The target is a (2Fe-2S)-binding protein from Alicyclobacillus.

Target sequence: MSWTRIASVDELSVGAMKQVTVEDEDIALYHLEDGFYATSDACSHASQPLSKGSLTGHVVACPKHGGKFDIHTGQAVAFPCVIPIQVYQVEVRGTEVWLDF

Starting nanobody, numbered sequentially along the chain: QVQLVESGGGLVQAGGSLTLSCVASGRNVGKYSLGWFRQAPGKEREFVAAILANNRYTNYADSVKGRFTISRDDAKNTVYLQMNSLKPEETAVYYCAAGRNLAGAGVDEKKLYWGQGTQVTVSS

Predicted structure:
Amino acid sequence: MSWTRIASVDELSVGAMKQVTVEDEDIALYHLEDGFYATSDACSHASQPLSKGSLTGHVVACPKHGGKFDIHTGQAVAFPCVIPIQVYQVEVRGTEVWLDF
Amino acid sequence: QVQLVESGGGLVQAGGSLTLSCVASGRNVGKYSLGWFRQAPGKEREFVAAILANNRYTNYADSVKGRFTISRDDAKNTVYLQMNSLKPEETAVYYCAAGRNLAGAGVDEKKLYWGQGTQVTVSS
Repeated sequence: MSWTRIASVDELSVGAMKQVTVEDEDIALYHLEDGFYATSDACSHASQPLSKGSLTGHVVACPKHGGKFDIHTGQAVAFPCVIPIQVYQVEVRGTEVWLDF
Repeated sequence: QVQLVESGGGLVQAGGSLTLSCVASGRNVGKYSLGWFRQAPGKEREFVAAILANNRYTNYADSVKGRFTISRDDAKNTVYLQMNSLKPEETAVYYCAAGRNLAGAGVDEKKLYWGQGTQVTVSS
């Protein structure tokens, strides 16, 4: 287990996402209605930053090609994305968001 | 830091089979996707196969689909590449790679950890 602090709870409102960099890896952090989630920020189709796309419920859309991923599972759910993305575990500790990296 | 050590390379006749192994060590190595690349003399390094850490999804270069199989053993932190029906043009140094986002040929190779490589020679 290698937990690292990546954000405060207050810096990201529900329905928003942002990029966080951990050990030179770009991570997309999402604040969904049921909590915080994290995935790779690189779309598996074209490496576009998912945090620059759009978020609808628990589905993130790639900004360039319309591909989509389920944030809970990392599974690709809309063409042209086929290959899943990496999902990371997230834990809220007090006012801080921690990532198992 | 992830360290990768390949083994299993060697000389094999065309049509033959070979299994490559790569042992990963370091902090949280089970959270890394693992894969194989190869570089033939005078050519650029090319993607061969990957297996993702969290869902074990496998991806292959088109040239090896149906002949090569990637697998991993998380208890041993080892990734394998079973290579069947080998062709002379598959003579290359095969490199094990590890990364958080290693899924295919489009990966940023500068963000990967690399092994030293193992030579595979396919004679006709």

All structures and binding outcomes here come from computation, not experiment.

## Mutant 1

N55F with A103Y is predicted to stabilize the complex. In CDR2, Asn55 only grazes the target's Gln75 and Pro84, whereas Phe55 rests against both, plus Thr73. In CDR3, Ala103 brushes target Ile83, while Tyr103 lies against Ser44. The binder's Asn54 also gains hydrogen bonds to the backbone of target Thr73 and Ile85. The rings probably fill space that smaller side chains leave open, though neither can be credited alone. This becomes the best design so far.

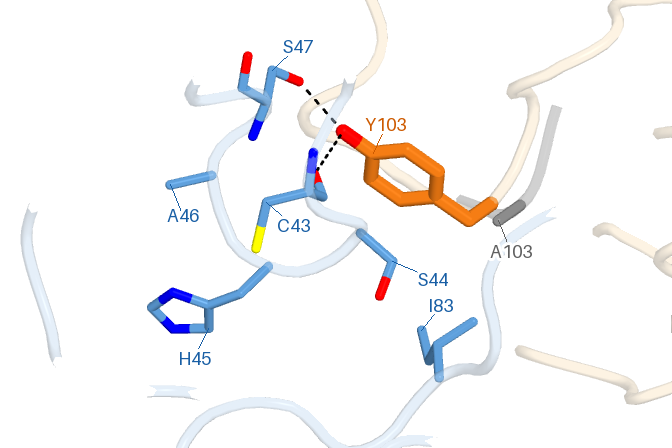
A103Y near target Ser44 and Ile83, with the old side chain gray, the new one orange and target residues blue. Only one of the repeated predictions is pictured each time, with dashes for its possible hydrogen bonds; some don't hold up in repeat predictions, and the text doesn't count them.

## Mutant 2

L52Y plus N101P ranks far lower, with no reliable binding mode. Leu52 in CDR2 normally contacts the target's Ile83 and Pro84, and Asn101 in CDR3 hydrogen-bonds to its Glu25 and Ser40. Proline cannot make those bonds and restricts the loop, while tyrosine may crowd its neighbors.

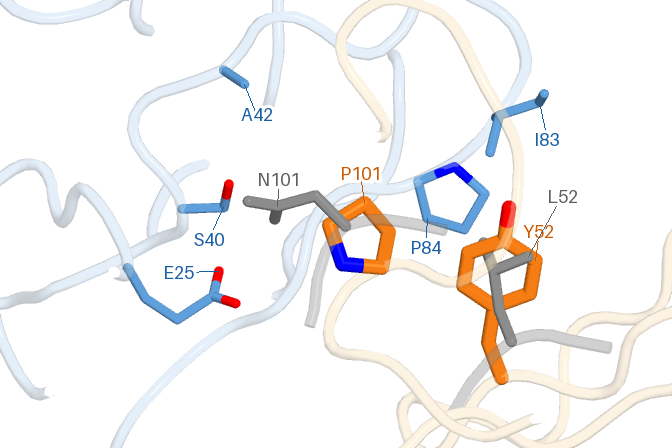
L52Y and N101P with target Glu25, Ser40, Ile83 and Pro84.

## Mutant 3

L52F and N54I come out behind in the prediction. Phe52 keeps leucine's contacts with target Ile83 and Pro84, so suspicion falls on Ile54. Lacking an amide, it loses the hydrogen bonds to the target backbone at Thr73 and Ile85, and merely skims Gln86 and Val87.

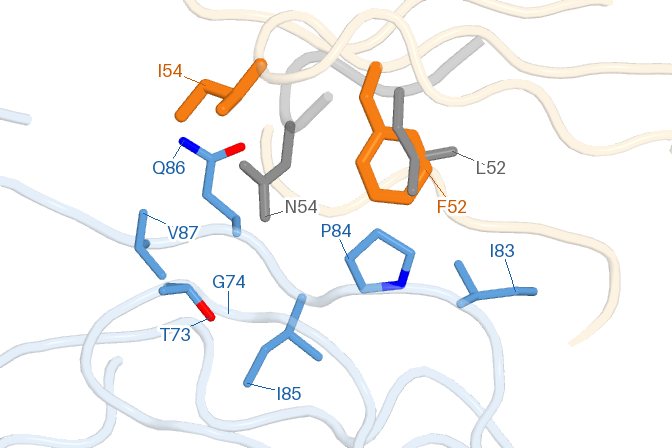
N54I and L52F beside target Thr73, Ile83, Pro84 and Ile85.

## Mutant 4

Together, S33N, Y103I and L112A are predicted to be harmful. Ile103 still meets target Ser44 and adds Ile83, Asn33 in CDR1 just reaches target Gln86, and position 112 stays clear of the interface. Elsewhere, the binder's Lys111 loses its salt bridge to target Asp26, so the cost may be partly indirect.

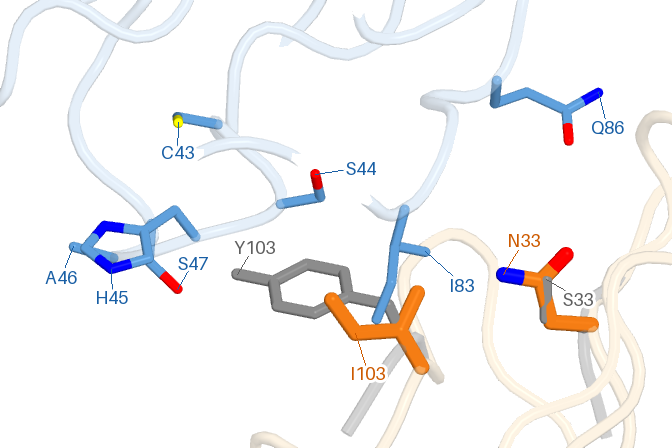
Y103I and S33N with target Ser44, Ile83 and Gln86.

## Mutant 5

N54G, R100G and N101M are predicted to destabilize the complex severely, leaving its arrangement uncertain. They remove the hydrogen-bonding amides of Asn54 and Asn101, along with the Arg100 side chain that lies against target Glu25 and Phe101. The new glycines may also loosen both loops.

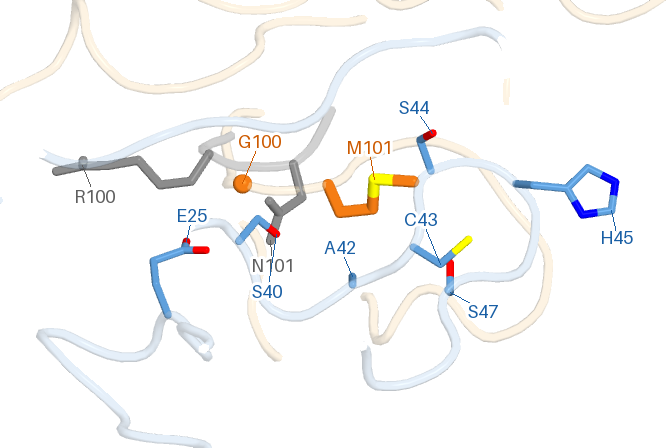
N101M and R100G near target Glu25, Ser40 and Ala42.

## Mutant 6

With R27T, F55L and Y57G, the design ranks far lower and cannot be placed reliably on the target. Arg27 in CDR1 has only a faint contact with target Ser2 to lose. The likelier cause is removing the CDR2 rings: Phe55 and Tyr57 both cover target Pro84, and Tyr57 also covers Ile83.

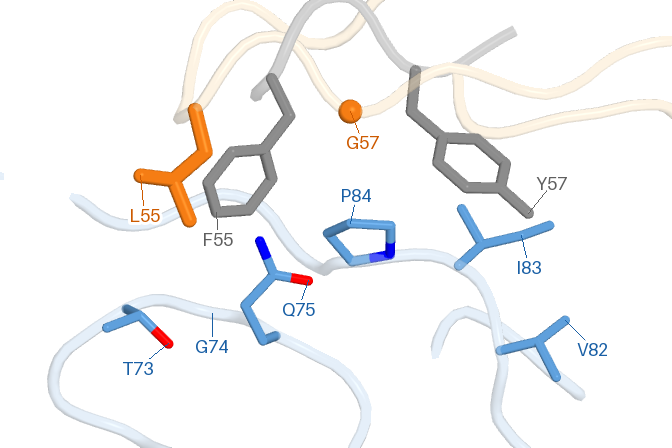
F55L and Y57G by target Thr73, Gln75, Ile83 and Pro84.

## Mutant 7

The prediction puts L52I, F55L and Y103I behind the best design so far. Ile52 touches target Ile83 and Pro84 more lightly than leucine, and Ile103 keeps Ser44. Leu55 holds target Pro84 but gives up Thr73 and Gln75, while neighboring Asn54 loses its bonds to the target backbone. Thinner packing plausibly unsettles CDR2.

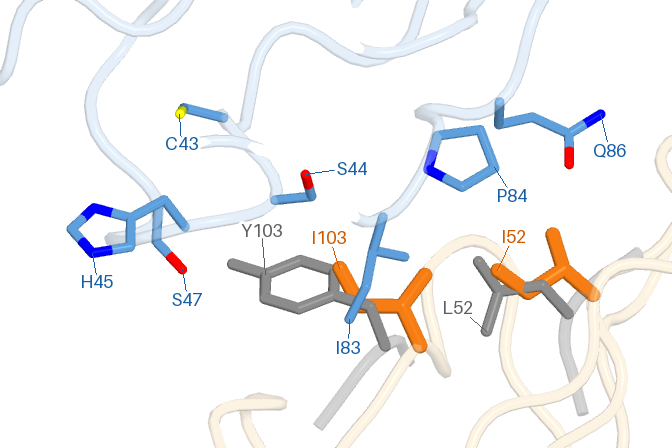
Y103I and L52I with target Ser44, Ile83 and Pro84.

## Mutant 8

K31R with Y57S ranks lower. In CDR1, Arg31 keeps lysine's salt bridge to target Asp100 and its hydrogen bond to the Phe101 backbone, but loses the one to the Asp100 backbone. Ser57 retains target Pro84 and drops Ile83. Since the charge pairing survives, the missing ring seems the larger problem.

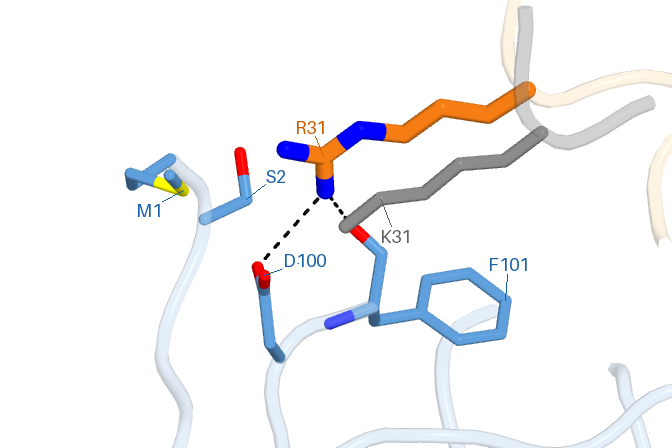
K31R beside target Asp100 and Phe101.

## Mutant 9

R100N and V107I are predicted to be very harmful, and no dependable complex emerges. Val107 has no consistent target contact, which points toward the other replacement. Asparagine lacks the length that lets Arg100 span target Glu25 and Phe101, as well as the positive charge that should suit the glutamate.

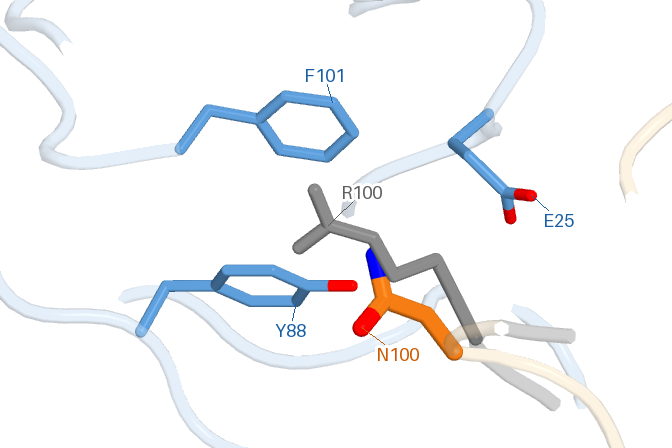
R100N near target Glu25, Tyr88 and Phe101.

## Mutant 10

Y103M plus G106Q comes out behind in the prediction. Met103 contacts target Ser44 and Ile83, and Gln106, like glycine, only brushes Ser47, now along with His45. As in mutant 4, the binder's Lys111 loses target Asp26 and its Asn54 loses packing against Ile85. The tyrosine may help seat the whole nanobody.

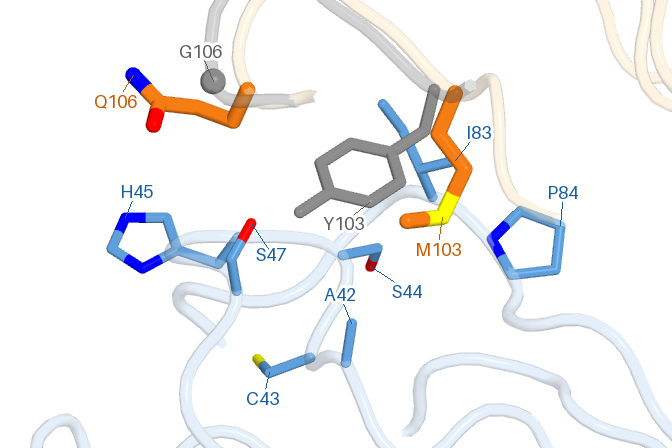
Y103M and G106Q with target Ser44, His45, Ser47 and Ile83.

## Mutant 11

Y57R and Y103K are predicted to destabilize the complex greatly, and its geometry is unresolved. The tyrosines normally rest on uncharged target residues, Tyr57 on Ile83 and Pro84 and Tyr103 on Ser44. Flexible, charged side chains probably find little there to compensate for shedding water.

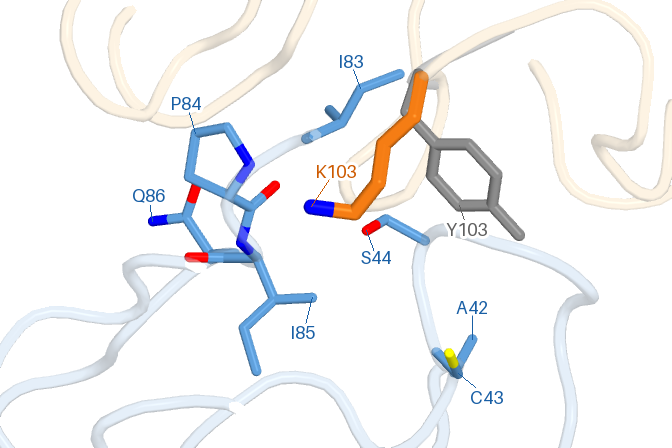
Y103K, overlaid on the earlier design's pose, near target Ser44, Ile83 and Ile85.

## Mutant 12

R100S with N101G ranks far lower. Ser100 hydrogen-bonds to target Glu25 but no longer reaches Phe101, and Gly101 cannot reproduce asparagine's bonds to target Glu25 and Ser40. The binder's Tyr32 picks up contacts with target Glu25 and Phe101, apparently without making up the loss.

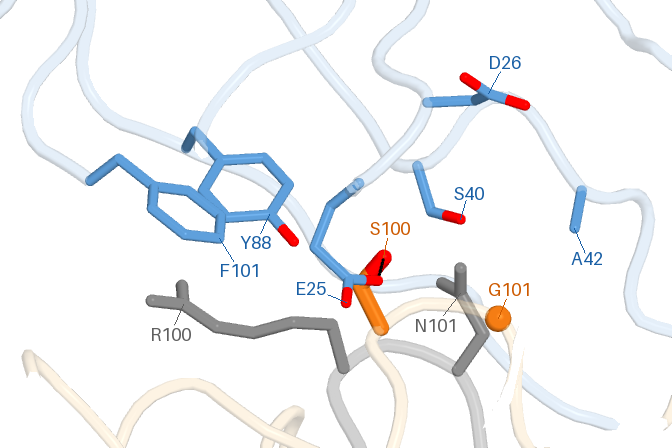
R100S and N101G with target Glu25, Ser40 and Phe101.

## Mutant 13

The pair R56G and Y103A is predicted to be harmful. Position 56 makes no steady contact either way, while Ala103 loses target Ser44 and only grazes Ile83. The binder's Asn54 also shifts from target Ile85 to Gln86. This is the clearest hint that Tyr103 matters, although glycine could affect CDR2's shape.

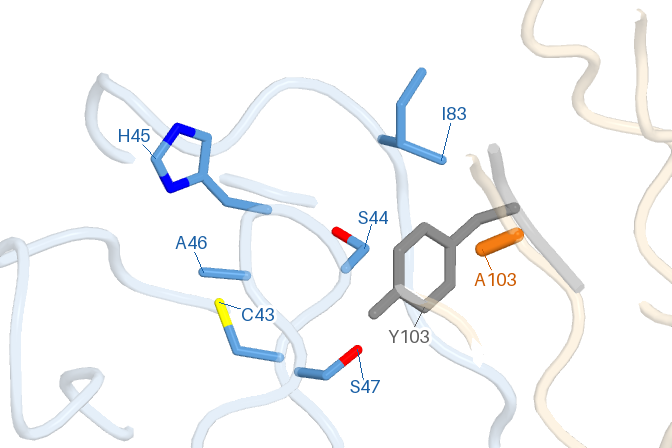
Y103A near target Ser44 and Ile83.

## Mutant 14

L52V and G106Q rank lower. Val52 keeps target Ile83 but loses Pro84, and the binder's Phe55 loses target Thr73. The backbone of Gln106 gains a hydrogen bond to target Ser47. Valine may be too small here, though G106Q also appears in lower-ranked mutant 10.

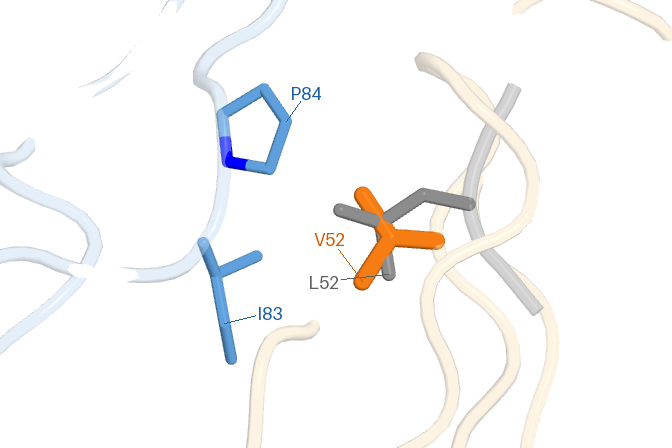
L52V beside target Ile83 and Pro84.

## Mutant 15

L52I with A53Q comes out ahead in the prediction. Ile52 keeps target Ile83 without Pro84, and Gln53, like alanine, only skims target Gln86. The backbone of the binder's Lys31 gains a hydrogen bond to that glutamine. These contacts hardly explain the gain, and L52I also features in lower-ranked mutant 7. Both replacements join the best design so far.

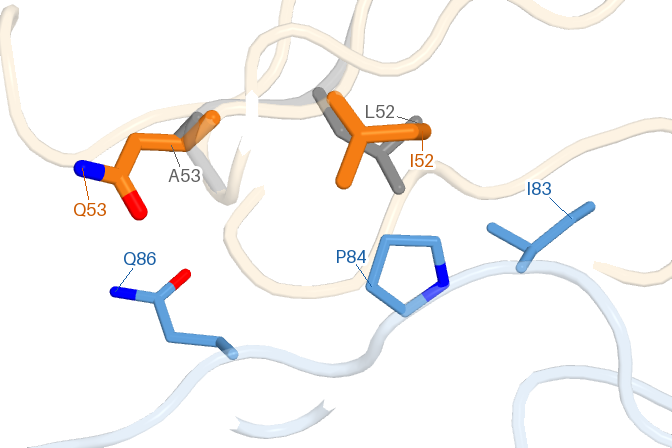
L52I and A53Q with target Ile83, Pro84 and Gln86.

## Mutant 16

T58P, G106N and E109R are predicted to be helpful, and all are kept. Where Gly106 only brushes target Ser47, Asn106 hydrogen-bonds to it through its own backbone. Mutant 14 has that bond too, so it is no guarantee of improvement. Positions 58 and 109 make no steady target contact before or after. Proline might stiffen CDR2, and arginine might suit this acidic target, but neither idea is tested separately.

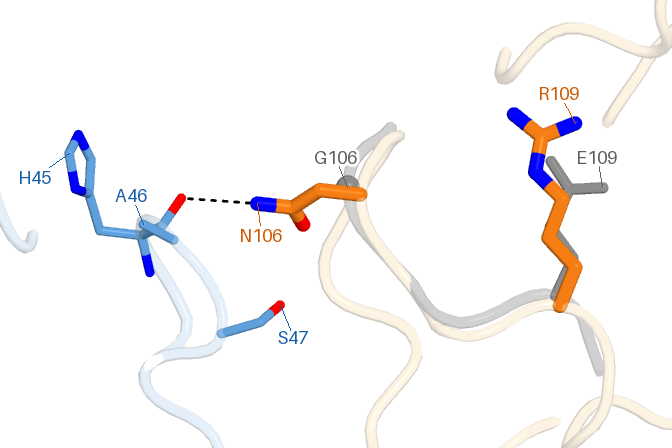
G106N and E109R with target His45, Ala46 and Ser47.

## What the predictions favor

Mutant 16 is the best overall, carrying L52I, A53Q, N55F, T58P, A103Y, G106N and E109R. It ranks far higher than the starting nanobody, with a confidently predicted interface.

Final sequence: QVQLVESGGGLVQAGGSLTLSCVASGRNVGKYSLGWFRQAPGKEREFVAAIIQNFRYPNYADSVKGRFTISRDDAKNTVYLQMNSLKPEETAVYYCAAGRNLYGANVDRKKLYWGQGTQVTVSS

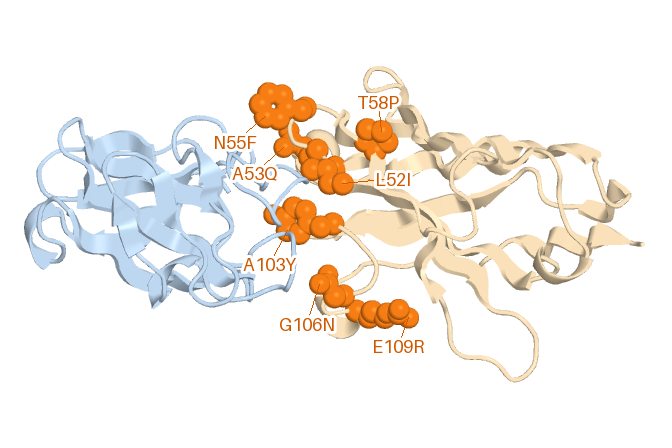
The final complex, with the target pale blue, the binder pale orange and side chains that differ from the start as orange spheres.

Every mutant combines replacements, so preferences at single positions are inferences. Around the target's Ile83 and Pro84, the predictions favor nonpolar cover: leucine or isoleucine at binder position 52, and rings at 55 and 57. Tyrosine is favored at 103, where it finally contacts target Ser44, Ile83 and Ile85 and hydrogen-bonds to Ser40 and the Gln86 backbone.

The polar sites favor asparagine at binder position 54, for the target's Thr73 and Ile85 backbone, and at 101, for its Glu25 and Ser40. Long, basic side chains suit the acidic spots, with Arg100 against target Glu25 and Phe101, Lys31 paired with target Asp100, and Arg27 with target Glu23.

The predictions argue against shrinking the aromatic side chains, putting charges in their place, or removing the Asn54 amide. Above all, they favor keeping the binder's Arg100 and Asn101, since every mutant that alters either ranks far lower.